# A minibinder against a Planctomycetota nucleotidyltransferase family protein

## The starting design and how it sat

The starting design was a helical minibinder of 65 residues, modelled against a nucleotidyltransferase family protein from Planctomycetota. All structures and effects described here were predicted by computation, and none was tested experimentally.

Target sequence: MTSAQKAYIMLGKESLWHVATRCHELFDSAKIPYSIAGGVAVCLHGYQRNTTDIGLIIQANDSQRVRETLVHAGFEWLPEKVEFHSPDGIAIQFLIAGHLAGKHAEVRIPEPTGELNVEHKEGLNVVRLSRLIEMKIACGTGSLRRTHKDFADVVELIAIRQLDPSFARHLHKSLRKTFKELVRVANDNQS

Starting binder sequence: MLRLIYLVGRVEHAGGKASKEEIEKLKRLFEEAREKIKKDPEATEEDEQRLKKLEEYIKEFEKNQ

Folding the sequences together gives this model.
Amino acid sequence: MTSAQKAYIMLGKESLWHVATRCHELFDSAKIPYSIAGGVAVCLHGYQRNTTDIGLIIQANDSQRVRETLVHAGFEWLPEKVEFHSPDGIAIQFLIAGHLAGKHAEVRIPEPTGELNVEHKEGLNVVRLSRLIEMKIACGTGSLRRTHKDFADVVELIAIRQLDPSFARHLHKSLRKTFKELVRVANDNQS
Amino acid sequence: MLRLIYLVGRVEHAGGKASKEEIEKLKRLFEEAREKIKKDPEATEEDEQRLKKLEEYIKEFEKNQ
Repeated sequence: MTSAQKAYIMLGKESLWHVATRCHELFDSAKIPYSIAGGVAVCLHGYQRNTTDIGLIIQANDSQRVRETLVHAGFEWLPEKVEFHSPDGIAIQFLIAGHLAGKHAEVRIPEPTGELNVEHKEGLNVVRLSRLIEMKIACGTGSLRRTHKDFADVVELIAIRQLDPSFARHLHKSLRKTFKELVRVANDNQS
Repeated sequence: MLRLIYLVGRVEHAGGKASKEEIEKLKRLFEEAREKIKKDPEATEEDEQRLKKLEEYIKEFEKNQ
């Protein structure tokens, strides 16, 4: 049993893990590149916190194949919410690689391919830590509704992964000042 | 402001469940942020809107105690 599986079982999220694994099997079989983002990615990178849906990065030109694959496998498209639901009722939302990561952002959602963008963790393809942090800062900066949740994720990941200000070298330059400020918040919270 | 933002987010990730001590800390940080924005000639309408949103979250967390 992997560490992510143990955390999900302890949090009572067994269906979330099952659906994420099912998505992997479907996309891997169809040779559709994907990477997990959002709260599940945060958990896979070590911050175990409550999360209820699955966010996936896909390439724009795969959108139709993804929809067909999921519908064939019994997933339901909900146009009002702009998301799929698994047979178990888990919401699945998509981010399109190359789109802007947030309002007024200079950073784009990373491609779900390449070792600079994707890590393999716990049998799943997950967005690389640096790219996840970029997306969280960019999305949080551009959204009054999401800032607190996205920035809390970054501060916790900094603490858990023991990141220092030099990690900013892996981030888009427009985000480095904010990242370093969040490192300071993480350090202050630990003392 | 960033410490306030962080703690509001952490409590929301915990399902909105906050201890009495956490609520008191949130209220203190909120007042500090409010005072800083009041005195900052470069403060924007977005800063004030963000502060108002954070206050709404703190009120909801207090109700959930």

The binder's first helix lay across a mostly helical site. Its Leu2, Ile5 and Tyr6 covered a patch around target Phe151 and Val185, while Val8 and Glu12 met target His148, and His13 reached target Asp153 and a neighbouring loop. From the third helix, Arg50 touched target Leu144 and Thr147, and Tyr57 touched target His148.

Each design below was made from the incumbent, the best design up to that point, and compared with it. All replacements were in the binder.

## Around target His148 and Thr147

The first design combined p.Val8His and p.Tyr57Phe, at positions that both rested against target His148. With these replacements, the binder was predicted to bind about as readily as before, and the incumbent stayed. His8 still touched His148, whereas Phe57 had no consistent target contact. Binder Glu12 lost its packing on His148, but binder Gln49 reached target Leu144 and the backbone of binder His13 hydrogen-bonded to target Asn50. Gains and losses may have cancelled.

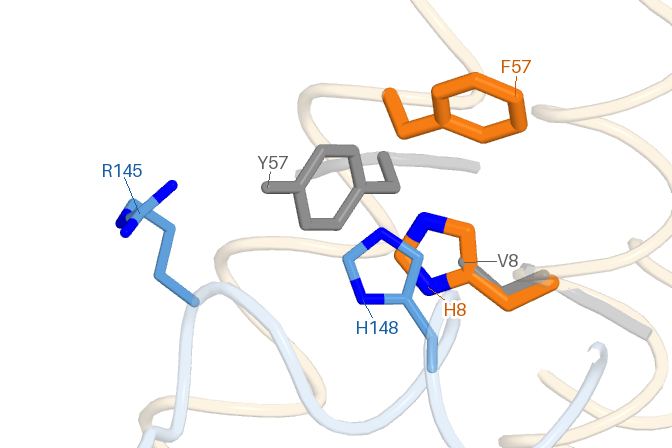
Replacements p.Val8His and p.Tyr57Phe by target Arg145 and His148, with old side chains gray, new ones orange and target residues blue. The close-ups each come from a single predicted structure, whose polar contacts are dashed; a bond that most other predictions lack is treated as absent in the text.

Binder Arg50, replaced in p.Arg50Leu, lay against target Leu144 and Thr147 and hydrogen-bonded to the latter. The variant was expected to leave the binder about as able to bind, and it was not kept. Leucine touched the same residues without the hydrogen bond, suggesting that nonpolar contact was enough here.

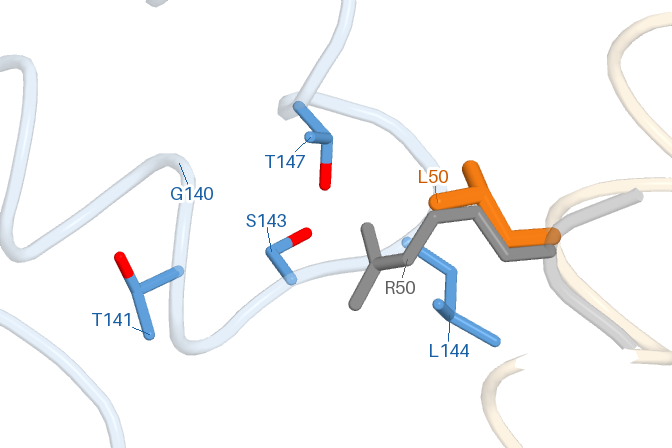
Replacement p.Arg50Leu with target Thr141, Leu144 and Thr147.

## The pocket by target Lys149 and Asp153

Next came p.His13Asn. The histidine sat among target Tyr47, Arg49, Lys149 and Asp153, hydrogen-bonding to Asp153 and the Lys149 backbone. Following this replacement, the binder was predicted to bind far less tightly. Asn13 made only a hydrogen bond to Tyr47, and a new salt bridge from binder Glu12 to target Lys149 did not compensate. The smaller amide probably could not span the pocket as the ring had.

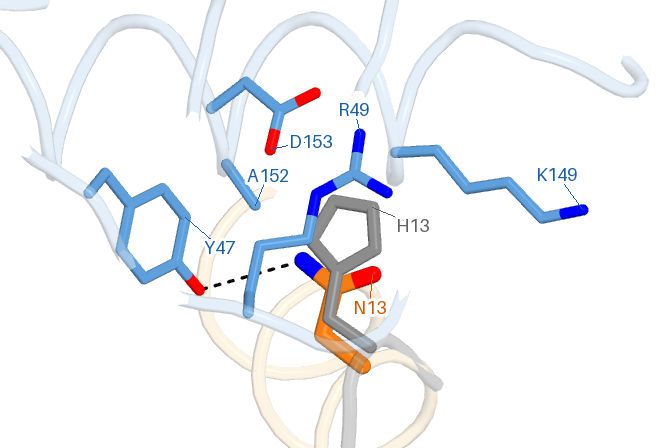
Replacement p.His13Asn with target Tyr47, Arg49, Lys149 and Asp153.

Another design paired p.His13Asn with p.Glu12Asp, shortening a glutamate that hydrogen-bonded to target His148 and touched both it and Lys149. The pair reduced predicted affinity and was dropped. Asp12 kept the glutamate's contacts, while Asn13 merely leaned on target Arg49, so losing the histidine was the likely cause. The contacts did not explain why the decline was milder than with p.His13Asn alone.

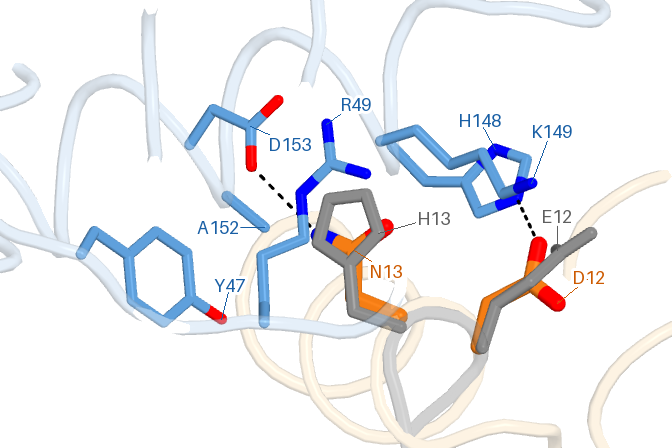
Replacements p.Glu12Asp and p.His13Asn with target Arg49, His148, Lys149 and Asp153.

In the design carrying p.Arg3Ala and p.Glu12Val, the same glutamate was changed along with an arginine that touched target Val185. Once these were introduced, the modelled binder became neither appreciably tighter nor weaker, and the incumbent stood. Ala3 only grazed Val185. Val12 still lay against target His148 and Lys149, and binder Tyr57 now supplied a hydrogen bond to His148. Neither original side chain appeared essential.

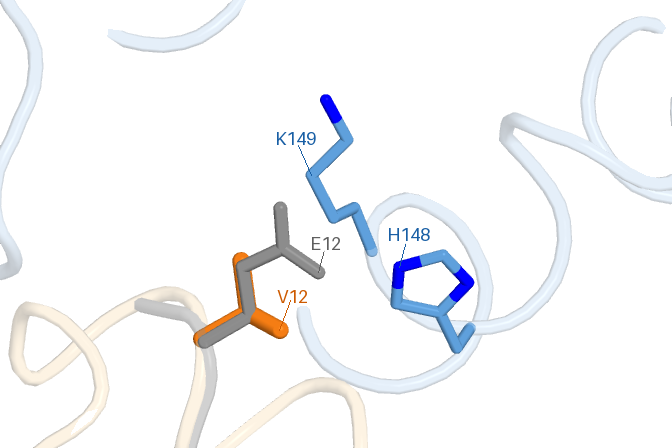
Replacement p.Glu12Val with target His148 and Lys149.

The replacement p.His13Val put a small nonpolar residue in place of the ring that linked target Asp153 to the Lys149 backbone. In this mutant, computed target binding was greatly diminished. Val13 touched only target Arg49. Binder Arg10 reached target Glu156 and binder Arg50 bonded to the target Thr141 backbone, but these gains apparently could not offset a side chain too short for the pocket and unable to hydrogen-bond.

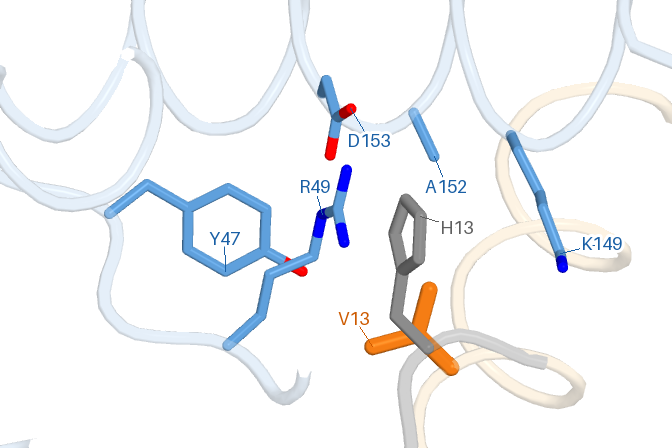
Replacement p.His13Val with target Tyr47, Arg49, Lys149 and Asp153.

## Where the two helices met the target

Binder Tyr57 rested on target His148 and was exchanged in p.Tyr57Lys. The binder was now predicted to bind more readily, and this design became the incumbent. Lys57 only brushed His148, while binder Gln49 gained contact with target Leu144. A flexible side chain may have let the third helix settle differently, although the contacts offered no firm explanation.

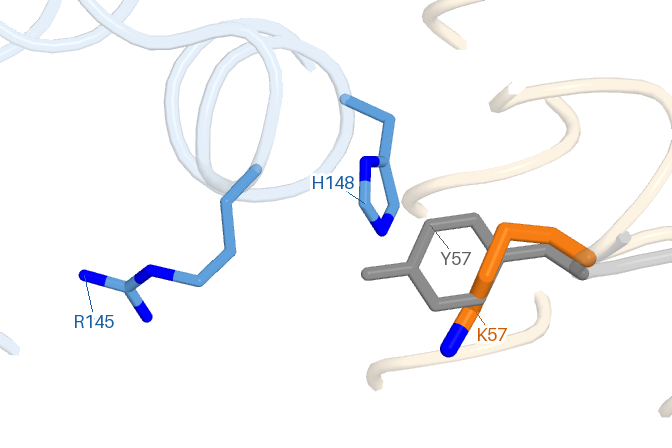
Replacement p.Tyr57Lys with target Arg145 and His148.

The following design combined p.Ile5Phe and p.Gln49Val. Binder Ile5 fitted against target Thr147, His148 and Phe151, and binder Gln49 touched target Leu144. This variant was expected to be far less able to bind and was discarded. Val49 still met Leu144, but Phe5 lost Phe151. The third helix made new contacts, with Glu46 on target Leu144, Leu54 on target His148 and Arg50 bonded to the target Ser143 backbone. The bulky ring may have displaced the binder, though neither replacement was tried alone.

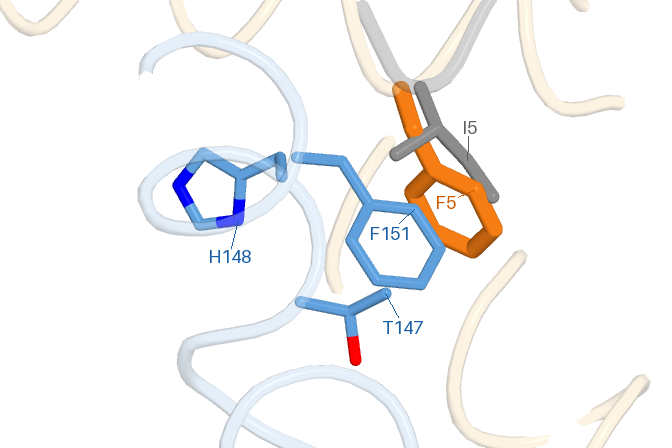
Replacement p.Ile5Phe with target Thr147, His148 and Phe151.

The replacement p.His13Asn was then made in the Lys57 incumbent, where the histidine retained its original pocket contacts. After the change, binding was predicted to be much less tight. Asn13 touched target Arg49 and this time bonded to Asp153, but it lost Tyr47 and Lys149. Reaching Asp153 alone seemed insufficient.

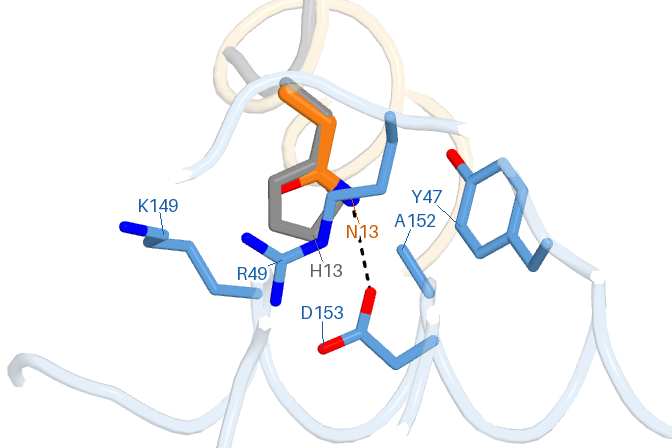
Replacement p.His13Asn with target Tyr47, Arg49, Lys149 and Asp153.

Another design joined p.Glu46Arg with p.Arg50Leu. Binder Glu46 barely reached target Thr141 and Leu144, while binder Arg50 touched Leu144 and hydrogen-bonded to Thr147 and the Thr141 backbone. Together the replacements enhanced predicted affinity, and both were carried forward. Arg46 took over the backbone bond and lay against Leu144, Leu50 covered Leu144 and Thr147, and binder Leu54 met target His148. Arginine suits exposed backbone carbonyls, and moving it may have freed position 50 for nonpolar packing. Leu50 alone had been neutral, but in a different background, so the credit stayed with the pair.

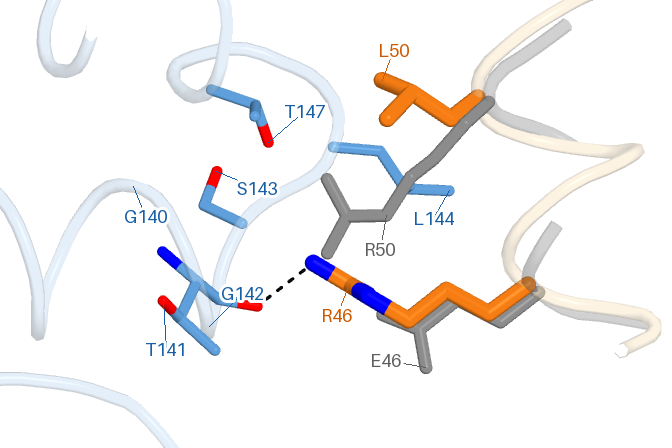
Replacements p.Glu46Arg and p.Arg50Leu with target Thr141, Leu144 and Thr147.

## Along the first helix

Binder Val8, which sat against target His148, was enlarged in p.Val8Tyr. Once tyrosine was introduced, the design became a far weaker binder in the prediction and was set aside. No reliable bound arrangement emerged, so its contacts could not be read. Since histidine had been tolerated here alongside Phe57, the longer tyrosine may have exceeded the available room.

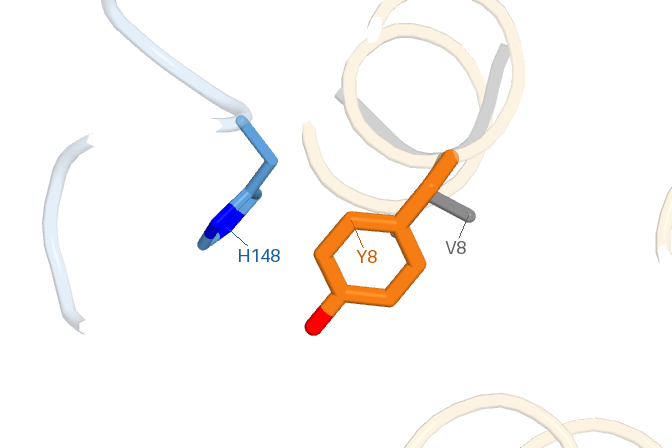
Replacement p.Val8Tyr with target His148.

In p.His13Tyr, a larger ring replaced the histidine lodged among target Tyr47, Arg49, Lys149 and Asp153. The mutant's modelled binding was diminished, and the incumbent remained. Tyr13 kept the hydrogen bonds to Asp153 and the Lys149 backbone and added another to Arg49, but lost Tyr47. Binder Leu54 left target His148, while binder Leu2 gained target Leu182. The extra length may have shifted the binder, implying that size mattered as well as hydrogen bonding.

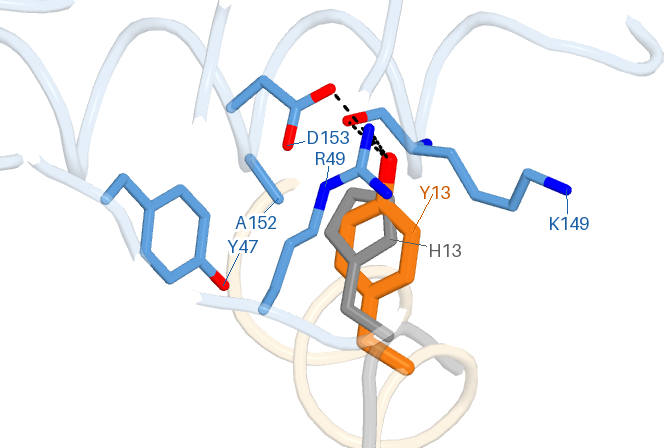
Replacement p.His13Tyr with target Tyr47, Arg49, Lys149 and Asp153.

## The margins by target Arg145, Glu156 and Phe151

Binder Lys53, changed in p.Lys53Ile, made only glancing contact with target Leu144 and Arg145. With isoleucine, the binder was predicted to bind more readily, giving a new incumbent. Ile53 nestled against both residues and binder Glu56 formed a salt bridge with Arg145, although binder Leu50 lost Leu144. Removing a positive charge beside the arginine while adding nonpolar surface probably helped.

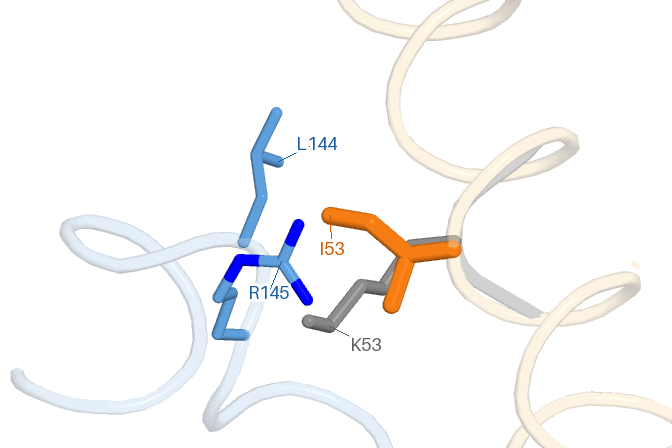
Replacement p.Lys53Ile with target Leu144 and Arg145.

Binder Arg10 formed a salt bridge with target Glu156 in the incumbent and was replaced in p.Arg10His. The variant was expected to be about as able to bind and was not adopted. His10 only skimmed target Tyr47, Ala152 and Glu156, and binder Tyr6 lost its hydrogen bond to target Asn189. These polar contacts apparently added little, perhaps because water competed for them.

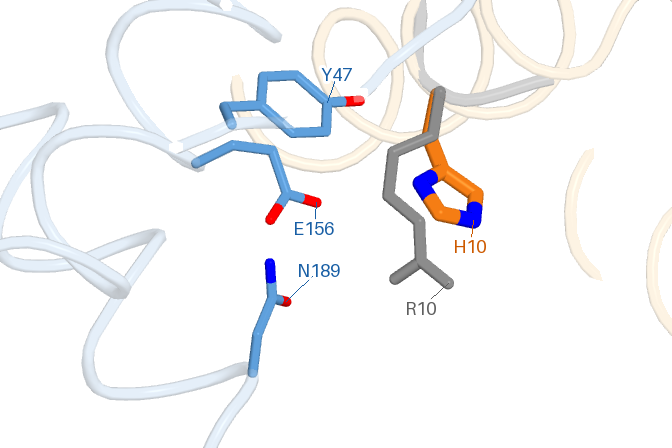
Replacement p.Arg10His with target Tyr47, Glu156 and Asn189.

The pair p.Leu2Phe and p.Arg46Tyr altered both helices. Binder Leu2 touched target Phe151, Glu181 and Val185, and binder Arg46 touched target Leu144 and bonded to the Thr141 backbone. Following these replacements, binding was predicted to be about as tight as the incumbent's, so neither was kept. Phe2 traded Val185 for Leu182, Tyr46 preserved the backbone bond while lying against Thr141 and Leu144, and binder Leu50 regained Leu144. That bond may have mattered more than the charge at position 46.

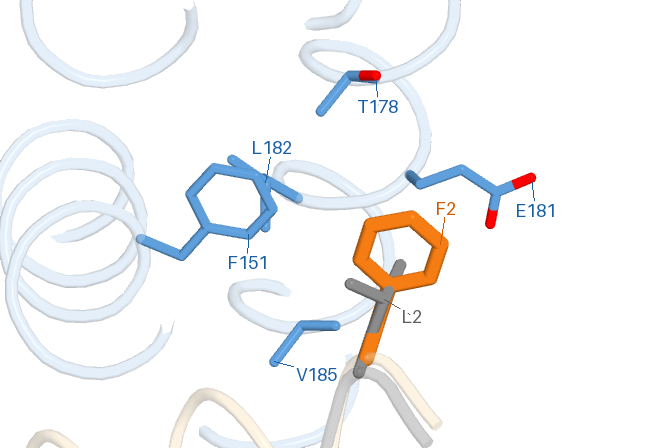
Replacement p.Leu2Phe with target Phe151, Glu181, Leu182 and Val185.

## The resulting interface

The best design overall carried p.Glu46Arg, p.Arg50Leu, p.Lys53Ile and p.Tyr57Lys, all in the third helix. It was predicted to bind far better than the starting design, and its interface was modelled with confidence.

Final binder sequence: MLRLIYLVGRVEHAGGKASKEEIEKLKRLFEEAREKIKKDPEATERDEQLLKILEEKIKEFEKNQ

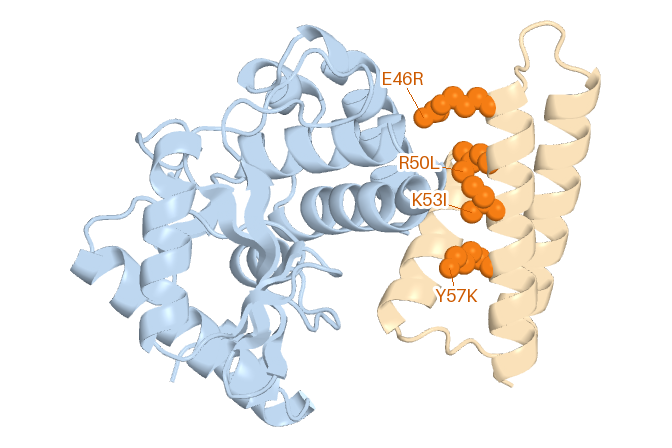
The final complex, with the target pale blue, the binder pale orange and side chains differing from the start as orange spheres.

On the first helix, the predictions favored histidine at position 13, bridging target Asp153 and the Lys149 backbone. Binder Leu2, Ile5 and Tyr6 covered the patch around target Phe151 and Val185, though Tyr6 was never varied, and compact Val8 suited target His148. Positions 2, 3, 10 and 12 appeared more permissive.

On the third helix, they favored a long hydrogen-bond donor at position 46 for the target Thr141 backbone, together with leucine at 50 against target Thr147. They also favored isoleucine at 53 against target Leu144 and Arg145, with binder Glu56 free to pair with that arginine, and lysine over tyrosine at 57. The choices to avoid were asparagine, valine or tyrosine at 13, tyrosine at 8, and phenylalanine at 5 combined with valine at 49.